Reading a nanobody interface with a DjlA domain

A protein surface rich in glutamate and aspartate poses a chemical problem: its carboxylates are well solvated, and a binder that covers them must make up for the water it displaces. The target here, a bacterial co-chaperone DjlA N-terminal domain-containing protein, presents such a site, mostly helical, with aliphatic and small polar residues among the acids. The binder is a 123-residue nanobody. Nothing below comes from a measurement, since structures and outcomes alike are computed.

Target sequence: MLDWNKIKDKTSQFISDAGQKIRQYTPESFSKEKKFVNSLVISMALMTMADKKASTEEVVAAIDLIKDIDEIKDLNMTTDAIELYELHIEELSKVIDNPTKWILTEAKLLSELSKMQAYPEYPPMIEALVNHIANVDGHLDETEAQMQKKILVAISK

Starting nanobody: EVQLVESGGGLVKPGGSLRLSCAASGFTFSNAIIAWFRQAPGKEREFVSAILVGGRTRYARSVKGRFTISRDNAKNSLYLQMNSLRAEDTAVYYCAALVRYRNVRRAEYYDYWGQGTLVTVSS

The two are predicted to dock like this:
Amino acid sequence: MLDWNKIKDKTSQFISDAGQKIRQYTPESFSKEKKFVNSLVISMALMTMADKKASTEEVVAAIDLIKDIDEIKDLNMTTDAIELYELHIEELSKVIDNPTKWILTEAKLLSELSKMQAYPEYPPMIEALVNHIANVDGHLDETEAQMQKKILVAISK
Amino acid sequence: EVQLVESGGGLVKPGGSLRLSCAASGFTFSNAIIAWFRQAPGKEREFVSAILVGGRTRYARSVKGRFTISRDNAKNSLYLQMNSLRAEDTAVYYCAALVRYRNVRRAEYYDYWGQGTLVTVSS
């Protein structure tokens, strides 16, 4: 069973509006809690992009879901989570038309998820979120089912 | 039925400021990526700025620090504050909307376009 459930900070480095954020996505330096939030939103982004099509309506729906996740709210990380989610959606969207870069980007994100195995409390929460997303409309297509499985494998051990 | 209507263009001296507006109708504005593009005579449209549904912003390198994009979802409106204007900013400015996540800098991906508003920066 492979699902997006239950992703991170950035902070980034943000440049001024001179126009471009200097962005350095460095998940290795994230706190434990920020790594957890990042893993939730990575899972959501992978599920959103499972068929390589992400309408802005689907992204808005996912952002609304992030706002309702108590674990993120309790950490005061809702804004960070939304920013990280959209970052991952953007990065995936840039490589839709390049199968090799798609596979590499997907594998990098799944590798970040696998690091949550080091924290026994987090994989069950990620699984719960991913299962919730898979059942939200009662119809799970093949690409979503395959992505769900990849996510659940990545967090299993 | 989808409409994007730009306004606020005009003639301004170098170093001056101008604020463009784009009024949107016929789609759910808050669910779209909205952007500004511009086209100088004889040139292809070039990306100026975009604001994503989650609030992330993007700018062309040539306008960084001088231009600010913002949106007001309650008014279905997009804005571009242009400061420290230069002669090379002279162009027709277009509002555009994108309803799927693709590279926001590529004009060919945008689904809806306005008619444009002319900005002339001249002594």
């Amino acid at each position: 069973m492979l699902d997006w459930n239950k992703i991170k900070d950035k902070t980034s480095q943000f440049i001024s509006d001179a126009g471009q954020k200097i962005r350095q996505y460095t998940p290795e330096s994230f706190s434990k809690e920020k790594k957890f939030v990042n893993s939730l939103v990575i899972s959501m982004a992978l599920m959103t992009m499972a068929d390589k099509k992400a309408s802005t309506e689907e992204v808005v729906a996912a952002i609304d879901l992030i706002k309702d996740i108590d674990e993120i709210k309790d950490l005061n990380m809702t804004t960070d989570a939304i920013e990280l989610y959209e970052l991952h959606i953007e990065e995936l969207s840039k490589v839709i038309d390049n199968p090799t870069k798609w596979i590499l980007t997907e594998a990098k994100l799944l590798s970040e998820l696998s690091k949550m195995q080091a924290y026994p409390e987090y994989p069950p929460m990620i699984e719960a979120l991913v299962n919730h997303i898979a059942n939200v409309d009662g119809h799970l297509d093949e690409t979503e089912a395959q992505m769900q499985k990849k996510i659940l494998v990545a967090i299993s051990k | 039925e989808v409409q994007l209507v730009e306004s606020g263009g005009g003639l301004v001296k170098p170093g001056g400021s101008l604020r463009l507006s784009c009024a949107a109708s016929g789609f759910t504005f808050s669910n779209a990526i909205i952007a500004w593009f511009r086209q100088a005579p004889g040139k292809e449209r070039e990306f100026v700025s975009a604001i994503l549904v989650g609030g992330r912003t993007r700018y062309a390198r040539s306008v960084k620090g001088r231009f600010t994009i913002s949106r007001d979802n309650a008014k279905n409106s997009l804005y571009l504050q242009m400061n420290s204007l230069r002669a090379e900013d002279t162009a027709v400015y277009y509002c555009a909307a994108l309803v799927r996540y693709r590279n926001v800098r590529r004009a060919e991906y945008y689904d809806y376009w306005g008619q444009g508003t002319l900005v002339t920066v001249s002594s």

Residues are numbered sequentially along each chain, without an antibody numbering scheme, and CDR1, CDR2 and CDR3 are the nanobody's binding loops. Each round makes one replacement in the working design, the best nanobody so far, and is judged against it. Only improvements are carried forward.

Round 1. In what direction, if any, would Asn31Asp move binding to the target?

Prediction: Sharply downward. Asn31, in CDR1, hydrogen bonds through its backbone to target Thr56 and rests against target Val60. The aspartate variant cannot be placed reliably on the target. The two side chains are nearly the same shape, so the likely cost is a new negative charge near an acidic surface.

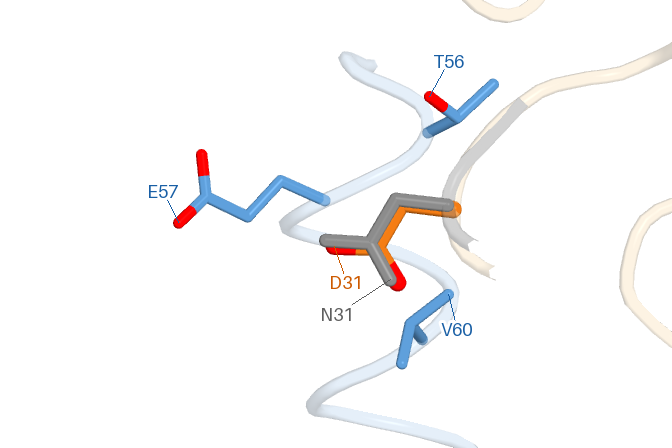
Asn31Asp laid onto the earlier pose, with the old side chain gray, the new one orange, and target Thr56, Glu57 and Val60 blue. Throughout, dashed lines are the polar contacts of just the one model drawn; the text counts only contacts that most of the models share.

Round 2. Is binding lower or higher after Ser30Tyr?

Prediction: Neither; it is essentially the same. Serine and tyrosine both just graze target Val60. This CDR1 position appears to lie at the rim, where a ring finds room but little to do. Ser30 stays.

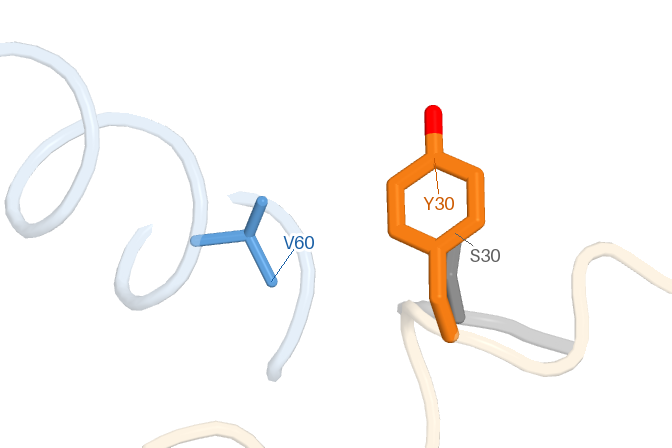
Ser30Tyr beside target Val60.

Round 3. Would Tyr101Leu hurt the nanobody's grip on the target?

Prediction: Yes, it would weaken binding greatly. Tyr101, in CDR3, shares a main-chain hydrogen bond with target Ala54, lies against target Thr56, Val59, Glu86 and Ile89, and hydrogen bonds to that glutamate. With leucine, no dependable complex emerges. A shorter, branched side chain probably cannot span this mixed polar and nonpolar surface.

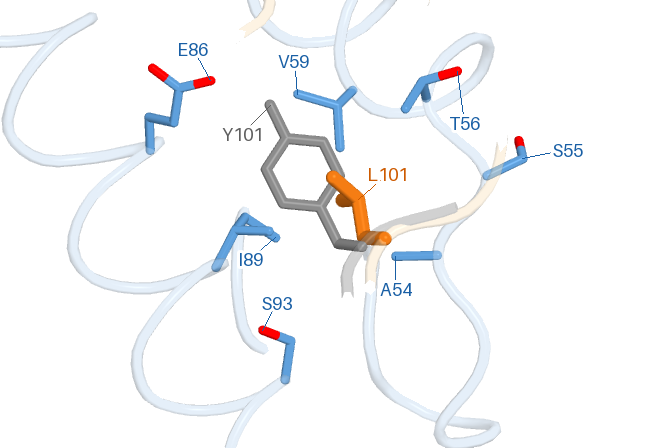
Tyr101Leu laid onto the earlier pose, near target Ala54, Thr56, Val59, Glu86 and Ile89.

Round 4. What consequence does Gly54Ser have for binding?

Prediction: Binding becomes stronger. Gly54, in CDR2, reaches target Glu86 with a backbone hydrogen bond, whereas serine bonds through its side chain. Binder Val53 and Arg56 lose their backbone bonds to that glutamate, binder Tyr101 replaces Leu52 against target Glu90, and binder Asn31 meets target Glu57. A hydroxyl suits a carboxylate, which may explain the net gain. Ser54 enters the working design.

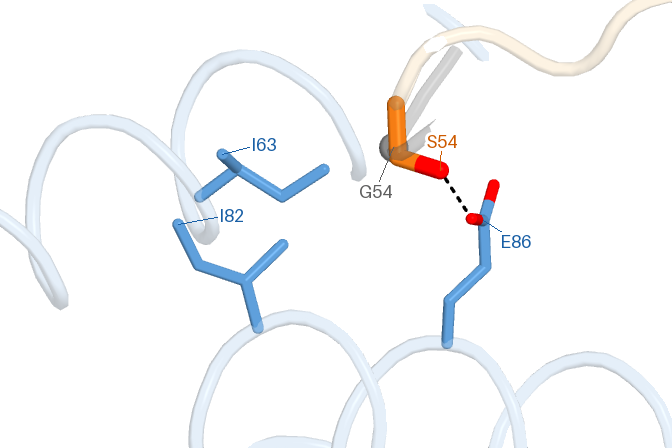
Gly54Ser with target Ile63, Ile82 and Glu86.

Round 5. Which way, if any, would Arg102Lys move binding?

Prediction: Downward. In the current model, Arg102 of CDR3 only brushes target Ser93, and lysine brushes target Ser93 and Ile96. The charge is preserved, and these faint contacts do not explain the loss.

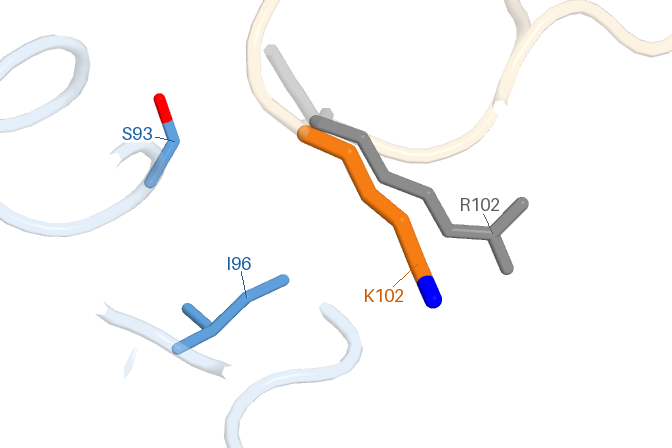
Arg102Lys near target Ser93 and Ile96.

Round 6. Is binding lower or higher after Tyr101Gln?

Prediction: Much lower. The tyrosine now lies against target Thr56, Val59, Ile89 and Glu90, while the glutamine variant has no trustworthy placement. Glutamine can form hydrogen bonds, but that apparently cannot substitute for a broad aromatic face.

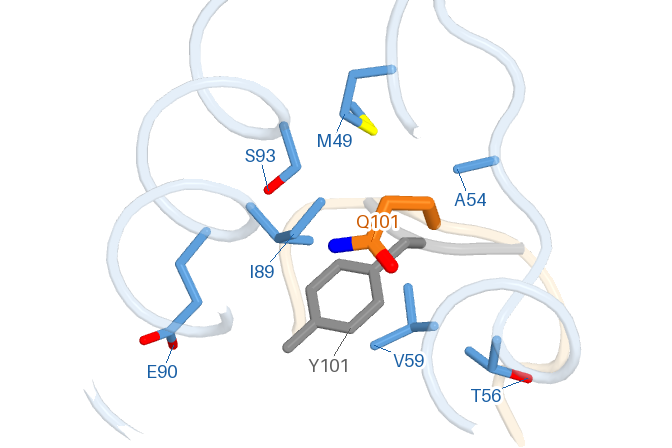
Tyr101Gln laid onto the earlier pose, near target Ala54, Thr56, Val59, Ile89 and Glu90.

Round 7. Would Leu98Asp hurt the nanobody's grip?

Prediction: Yes, severely. Leu98 makes only glancing contact with target Thr56, yet with aspartate the arrangement of the complex becomes uncertain. The leucine may support CDR3 from within, a job poorly suited to a charged group.

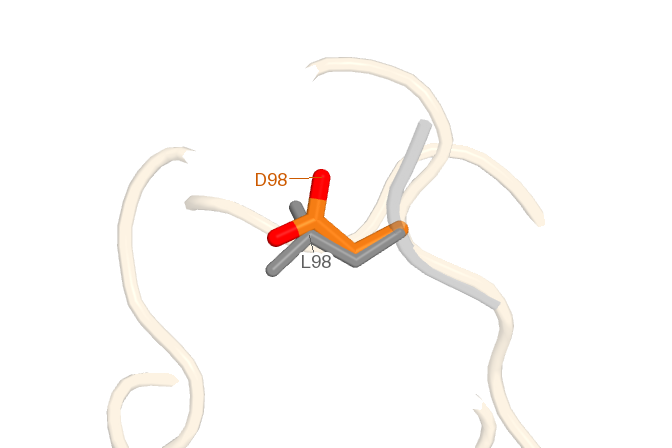
Leu98Asp laid onto the earlier pose, with no target residue close enough to draw.

Round 8. What does Leu52Lys do to binding?

Prediction: Binding becomes far weaker. Leu52, in CDR2, sits against target Glu86. Lysine gives up that contact and forms a salt bridge with target Glu90. Opposite charges look attractive on paper, but this pair probably fails to repay the lost packing and the cost of taking lysine out of water.

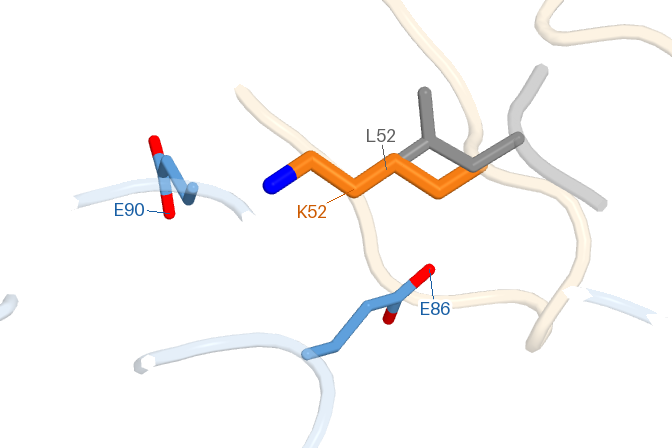
Leu52Lys with target Glu86 and Glu90.

Round 9. In what direction, if any, would Arg100Asn move binding?

Prediction: Upward. Both residues at this CDR3 position merely skim target Ala54, Ser55 and Thr56, so their own contacts offer no explanation. Elsewhere, binder Tyr101 gains packing against target Glu86, while binder Asn31 loses it against target Glu57. The benefit may be indirect, through a better-seated loop. Asn100 joins Ser54 in the working design.

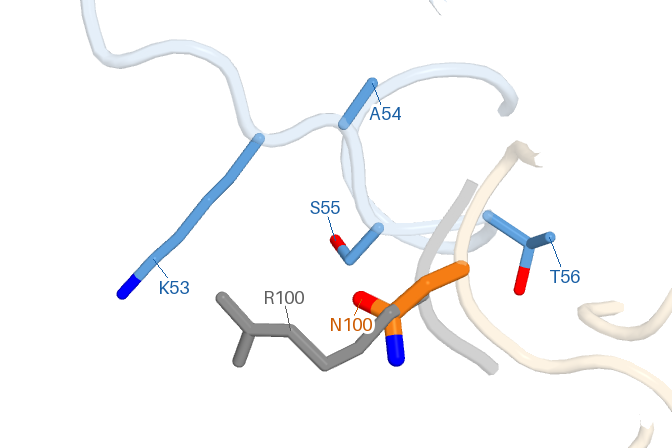
Arg100Asn near target Lys53, Ala54, Ser55 and Thr56.

Round 10. Is binding lower or higher after Arg102Pro?

Prediction: Far lower. In this working design Arg102 forms a salt bridge with target Asp97. Proline loses it and only grazes target Ser93, Lys94 and Ile96. Binder Tyr101 also loses its hydrogen bond and packing with target Glu86, and binder Asn103 its packing with target Lys94, which suggests that proline's constrained backbone disturbs the loop.

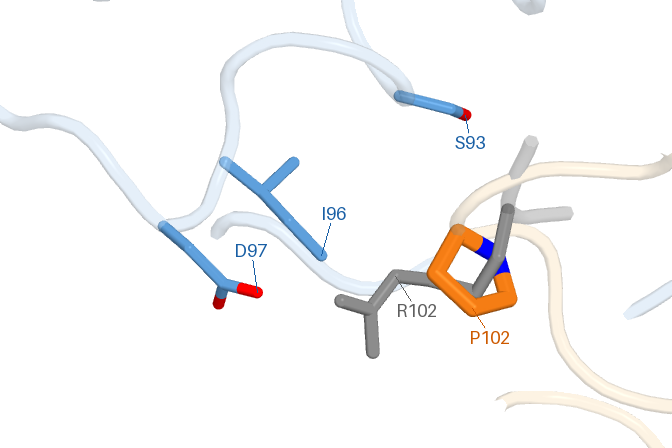
Arg102Pro with target Ser93, Ile96 and Asp97.

Round 11. Would Ala32Gly loosen the nanobody's hold?

Prediction: No, binding should hold steady. Either residue at this CDR1 position scarcely reaches target Thr56. Binder Val53 regains a backbone hydrogen bond to target Glu86, with no evident net benefit, and Ala32 stays.

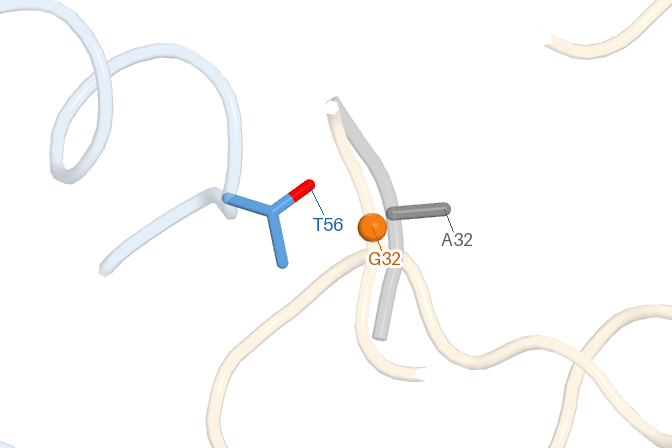
Ala32Gly beside target Thr56.

Round 12. What consequence does Leu98Asn have for binding?

Prediction: Binding becomes much weaker. Asparagine keeps the faint contact with target Thr56. Binder Arg56 loses a salt bridge to target Glu83, while binder Val53 gains a backbone bond to target Glu86. Since neutral asparagine and charged aspartate both fare badly, the shared cause is probably the loss of leucine's hydrophobic bulk.

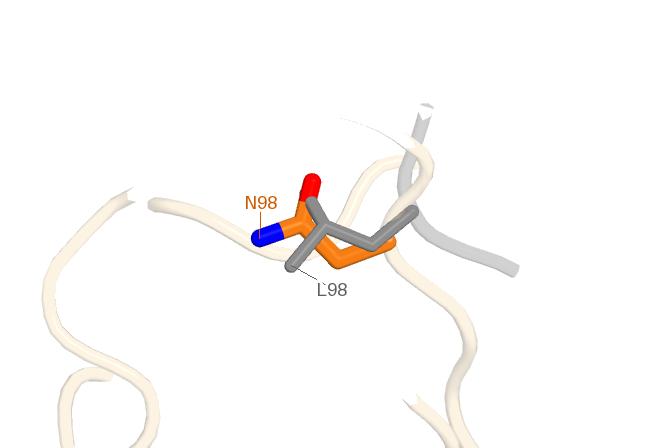
Leu98Asn, with no target residue near enough to show.

Round 13. With Asn100 now in place, which way would Arg102Lys move binding?

Prediction: Downward again. This time arginine's salt bridge to target Asp97 gives way to lysine resting against target Ile96. Arginine's longer reach and broader charged group may matter, although the bridge cannot be the whole story, because it was absent before the same replacement in round 5.

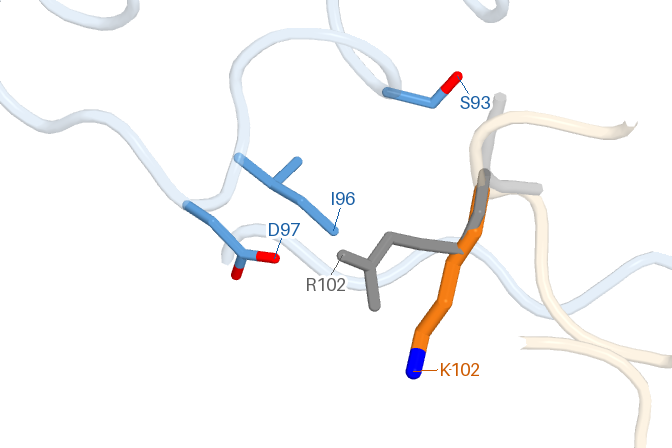
Arg102Lys with target Ser93, Ile96 and Asp97.

Round 14. Is binding lower or higher after Ser54Tyr?

Prediction: Lower. Tyrosine trades serine's side-chain bond to target Glu86 for a backbone bond and spreads over target Trp4, Val60, Ile63, Ile82 and Glu86. The nanobody shifts: its Val53 gains a backbone bond to target Glu86 but leaves target Val59 and Val60, and its Arg56 moves from target Glu83 to Glu86 and Leu87. The ring seems to win its contacts at its neighbours' expense.

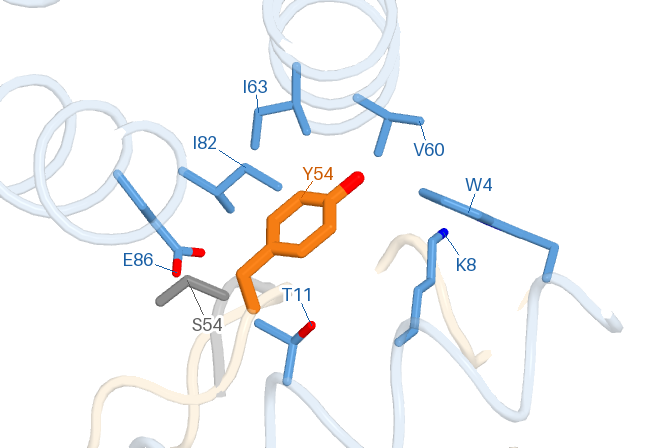
Ser54Tyr, with the old binder laid onto the new pose, near target Trp4, Val60, Ile63, Ile82 and Glu86.

Round 15. Would Val53Leu hurt the nanobody's grip?

Prediction: No, it would improve it. Leucine keeps this CDR2 position against target Thr56, Val59 and Val60 and adds a backbone hydrogen bond to target Glu86. Binder Ser54 now packs against that glutamate, and binder Asn31 against target Glu57. The extra carbon may let the side chain reach the valines while the backbone settles by the acid. Leu53 is carried forward.

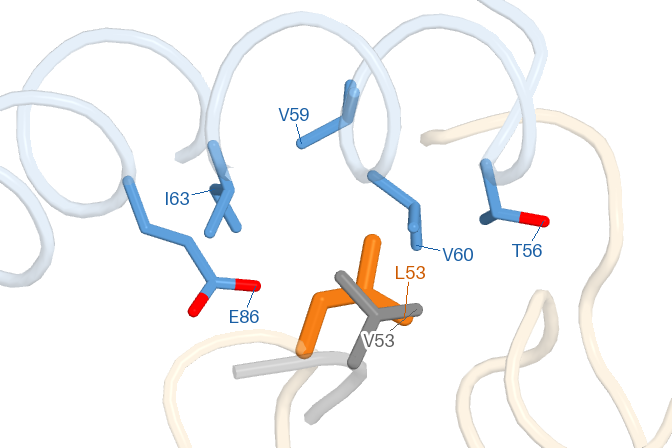
Val53Leu with target Thr56, Val59, Val60, Ile63 and Glu86.

Round 16. What does Tyr101Phe do to binding?

Prediction: Binding becomes weaker. Phenylalanine preserves the main-chain bond to target Ala54 and most of the packing, but has no hydroxyl to offer target Glu86. New contacts from binder Arg56, including salt bridges to target Glu86 and Glu90, do not compensate. The loss is milder than with leucine or glutamine, suggesting that the ring does much of the work and the hydroxyl adds to it.

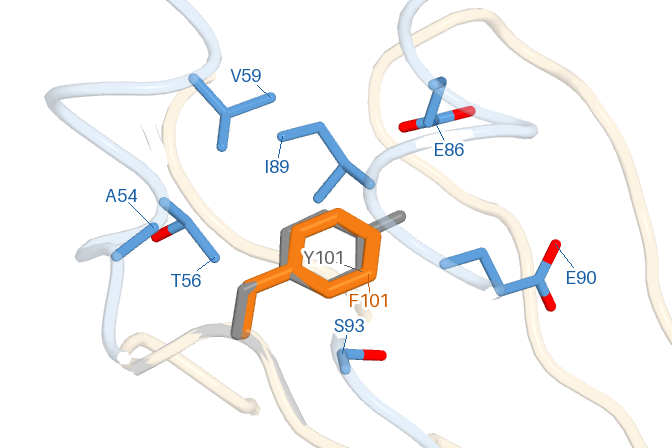
Tyr101Phe among target Ala54, Thr56, Val59, Glu86, Ile89, Glu90 and Ser93.

Round 17. In what direction, if any, would Leu52Ser move binding?

Prediction: Steeply downward. Leucine lies across target Glu86 and Glu90, whereas serine only hydrogen bonds to Glu86. Binder Asn31, Ile33 and Leu53 each lose packing, and although binder Arg56 gains contacts, binder Arg58 comes near the like charge of target Lys94. As with lysine, a polar interaction seems a poor exchange for leucine's nonpolar surface.

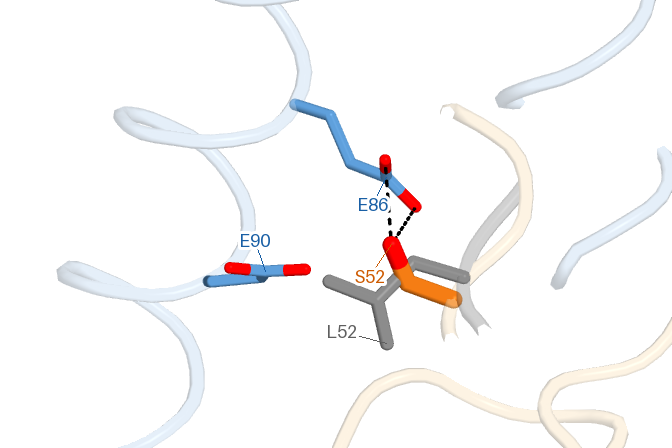
Leu52Ser with target Glu86 and Glu90.

Round 18. Is binding lower or higher after Tyr101Trp?

Prediction: Lower. Tryptophan keeps the main-chain bond and covers much the same surface, but loses the packing against target Ala54 and the hydrogen bond to target Glu86, just as phenylalanine does. A larger ring apparently cannot replace a well-placed hydroxyl.

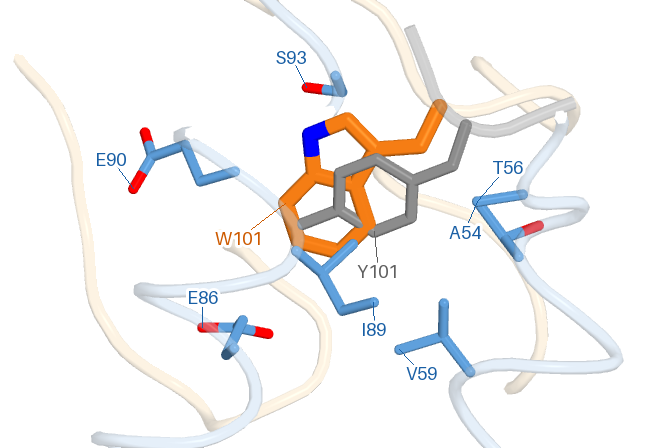
Tyr101Trp among target Ala54, Thr56, Val59, Glu86, Ile89, Glu90 and Ser93.

The best design of the series carries Val53Leu, Gly54Ser and Arg100Asn. It is predicted to bind far better than the starting nanobody, and its interface is modelled with confidence.

Final nanobody: EVQLVESGGGLVKPGGSLRLSCAASGFTFSNAIIAWFRQAPGKEREFVSAILLSGRTRYARSVKGRFTISRDNAKNSLYLQMNSLRAEDTAVYYCAALVNYRNVRRAEYYDYWGQGTLVTVSS

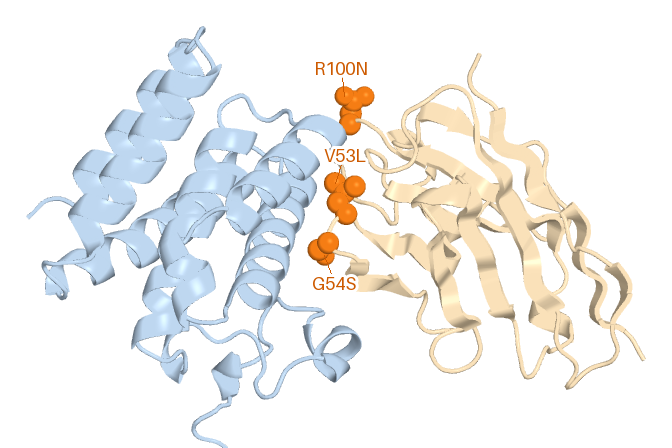
The whole final complex, with the target pale blue, the binder pale orange, and the side chains that differ from the start as orange spheres.

For this target, the predictions favor a binder whose CDR2 and CDR3 surround target Glu86 with neutral hydrogen-bond donors while covering the nonpolar surface nearby. Binder position 101 does best with tyrosine, which supplies both ring and hydroxyl. Leucine is preferred at binder position 52, across target Glu86 and Glu90, and at 53, against target Val59 and Val60, with a small hydroxyl side chain at 54. Around this centre, binder Val99 and Tyr101 pair with the target's backbone, and binder Arg56, Arg58 and Arg102 form salt bridges, though only the last of these arginines is tested. Leu98 and Asn100 are favored in the binder despite little direct contact, while positions 30 and 32 tolerate the replacements tried.

The predictions argue against an acid at binder position 31, polar residues at 52 or 98, a bulky ring at 54, a nonaromatic residue at 101, and lysine or proline at 102. Even on this acidic surface, they favor keeping close packing over trading it for another salt bridge.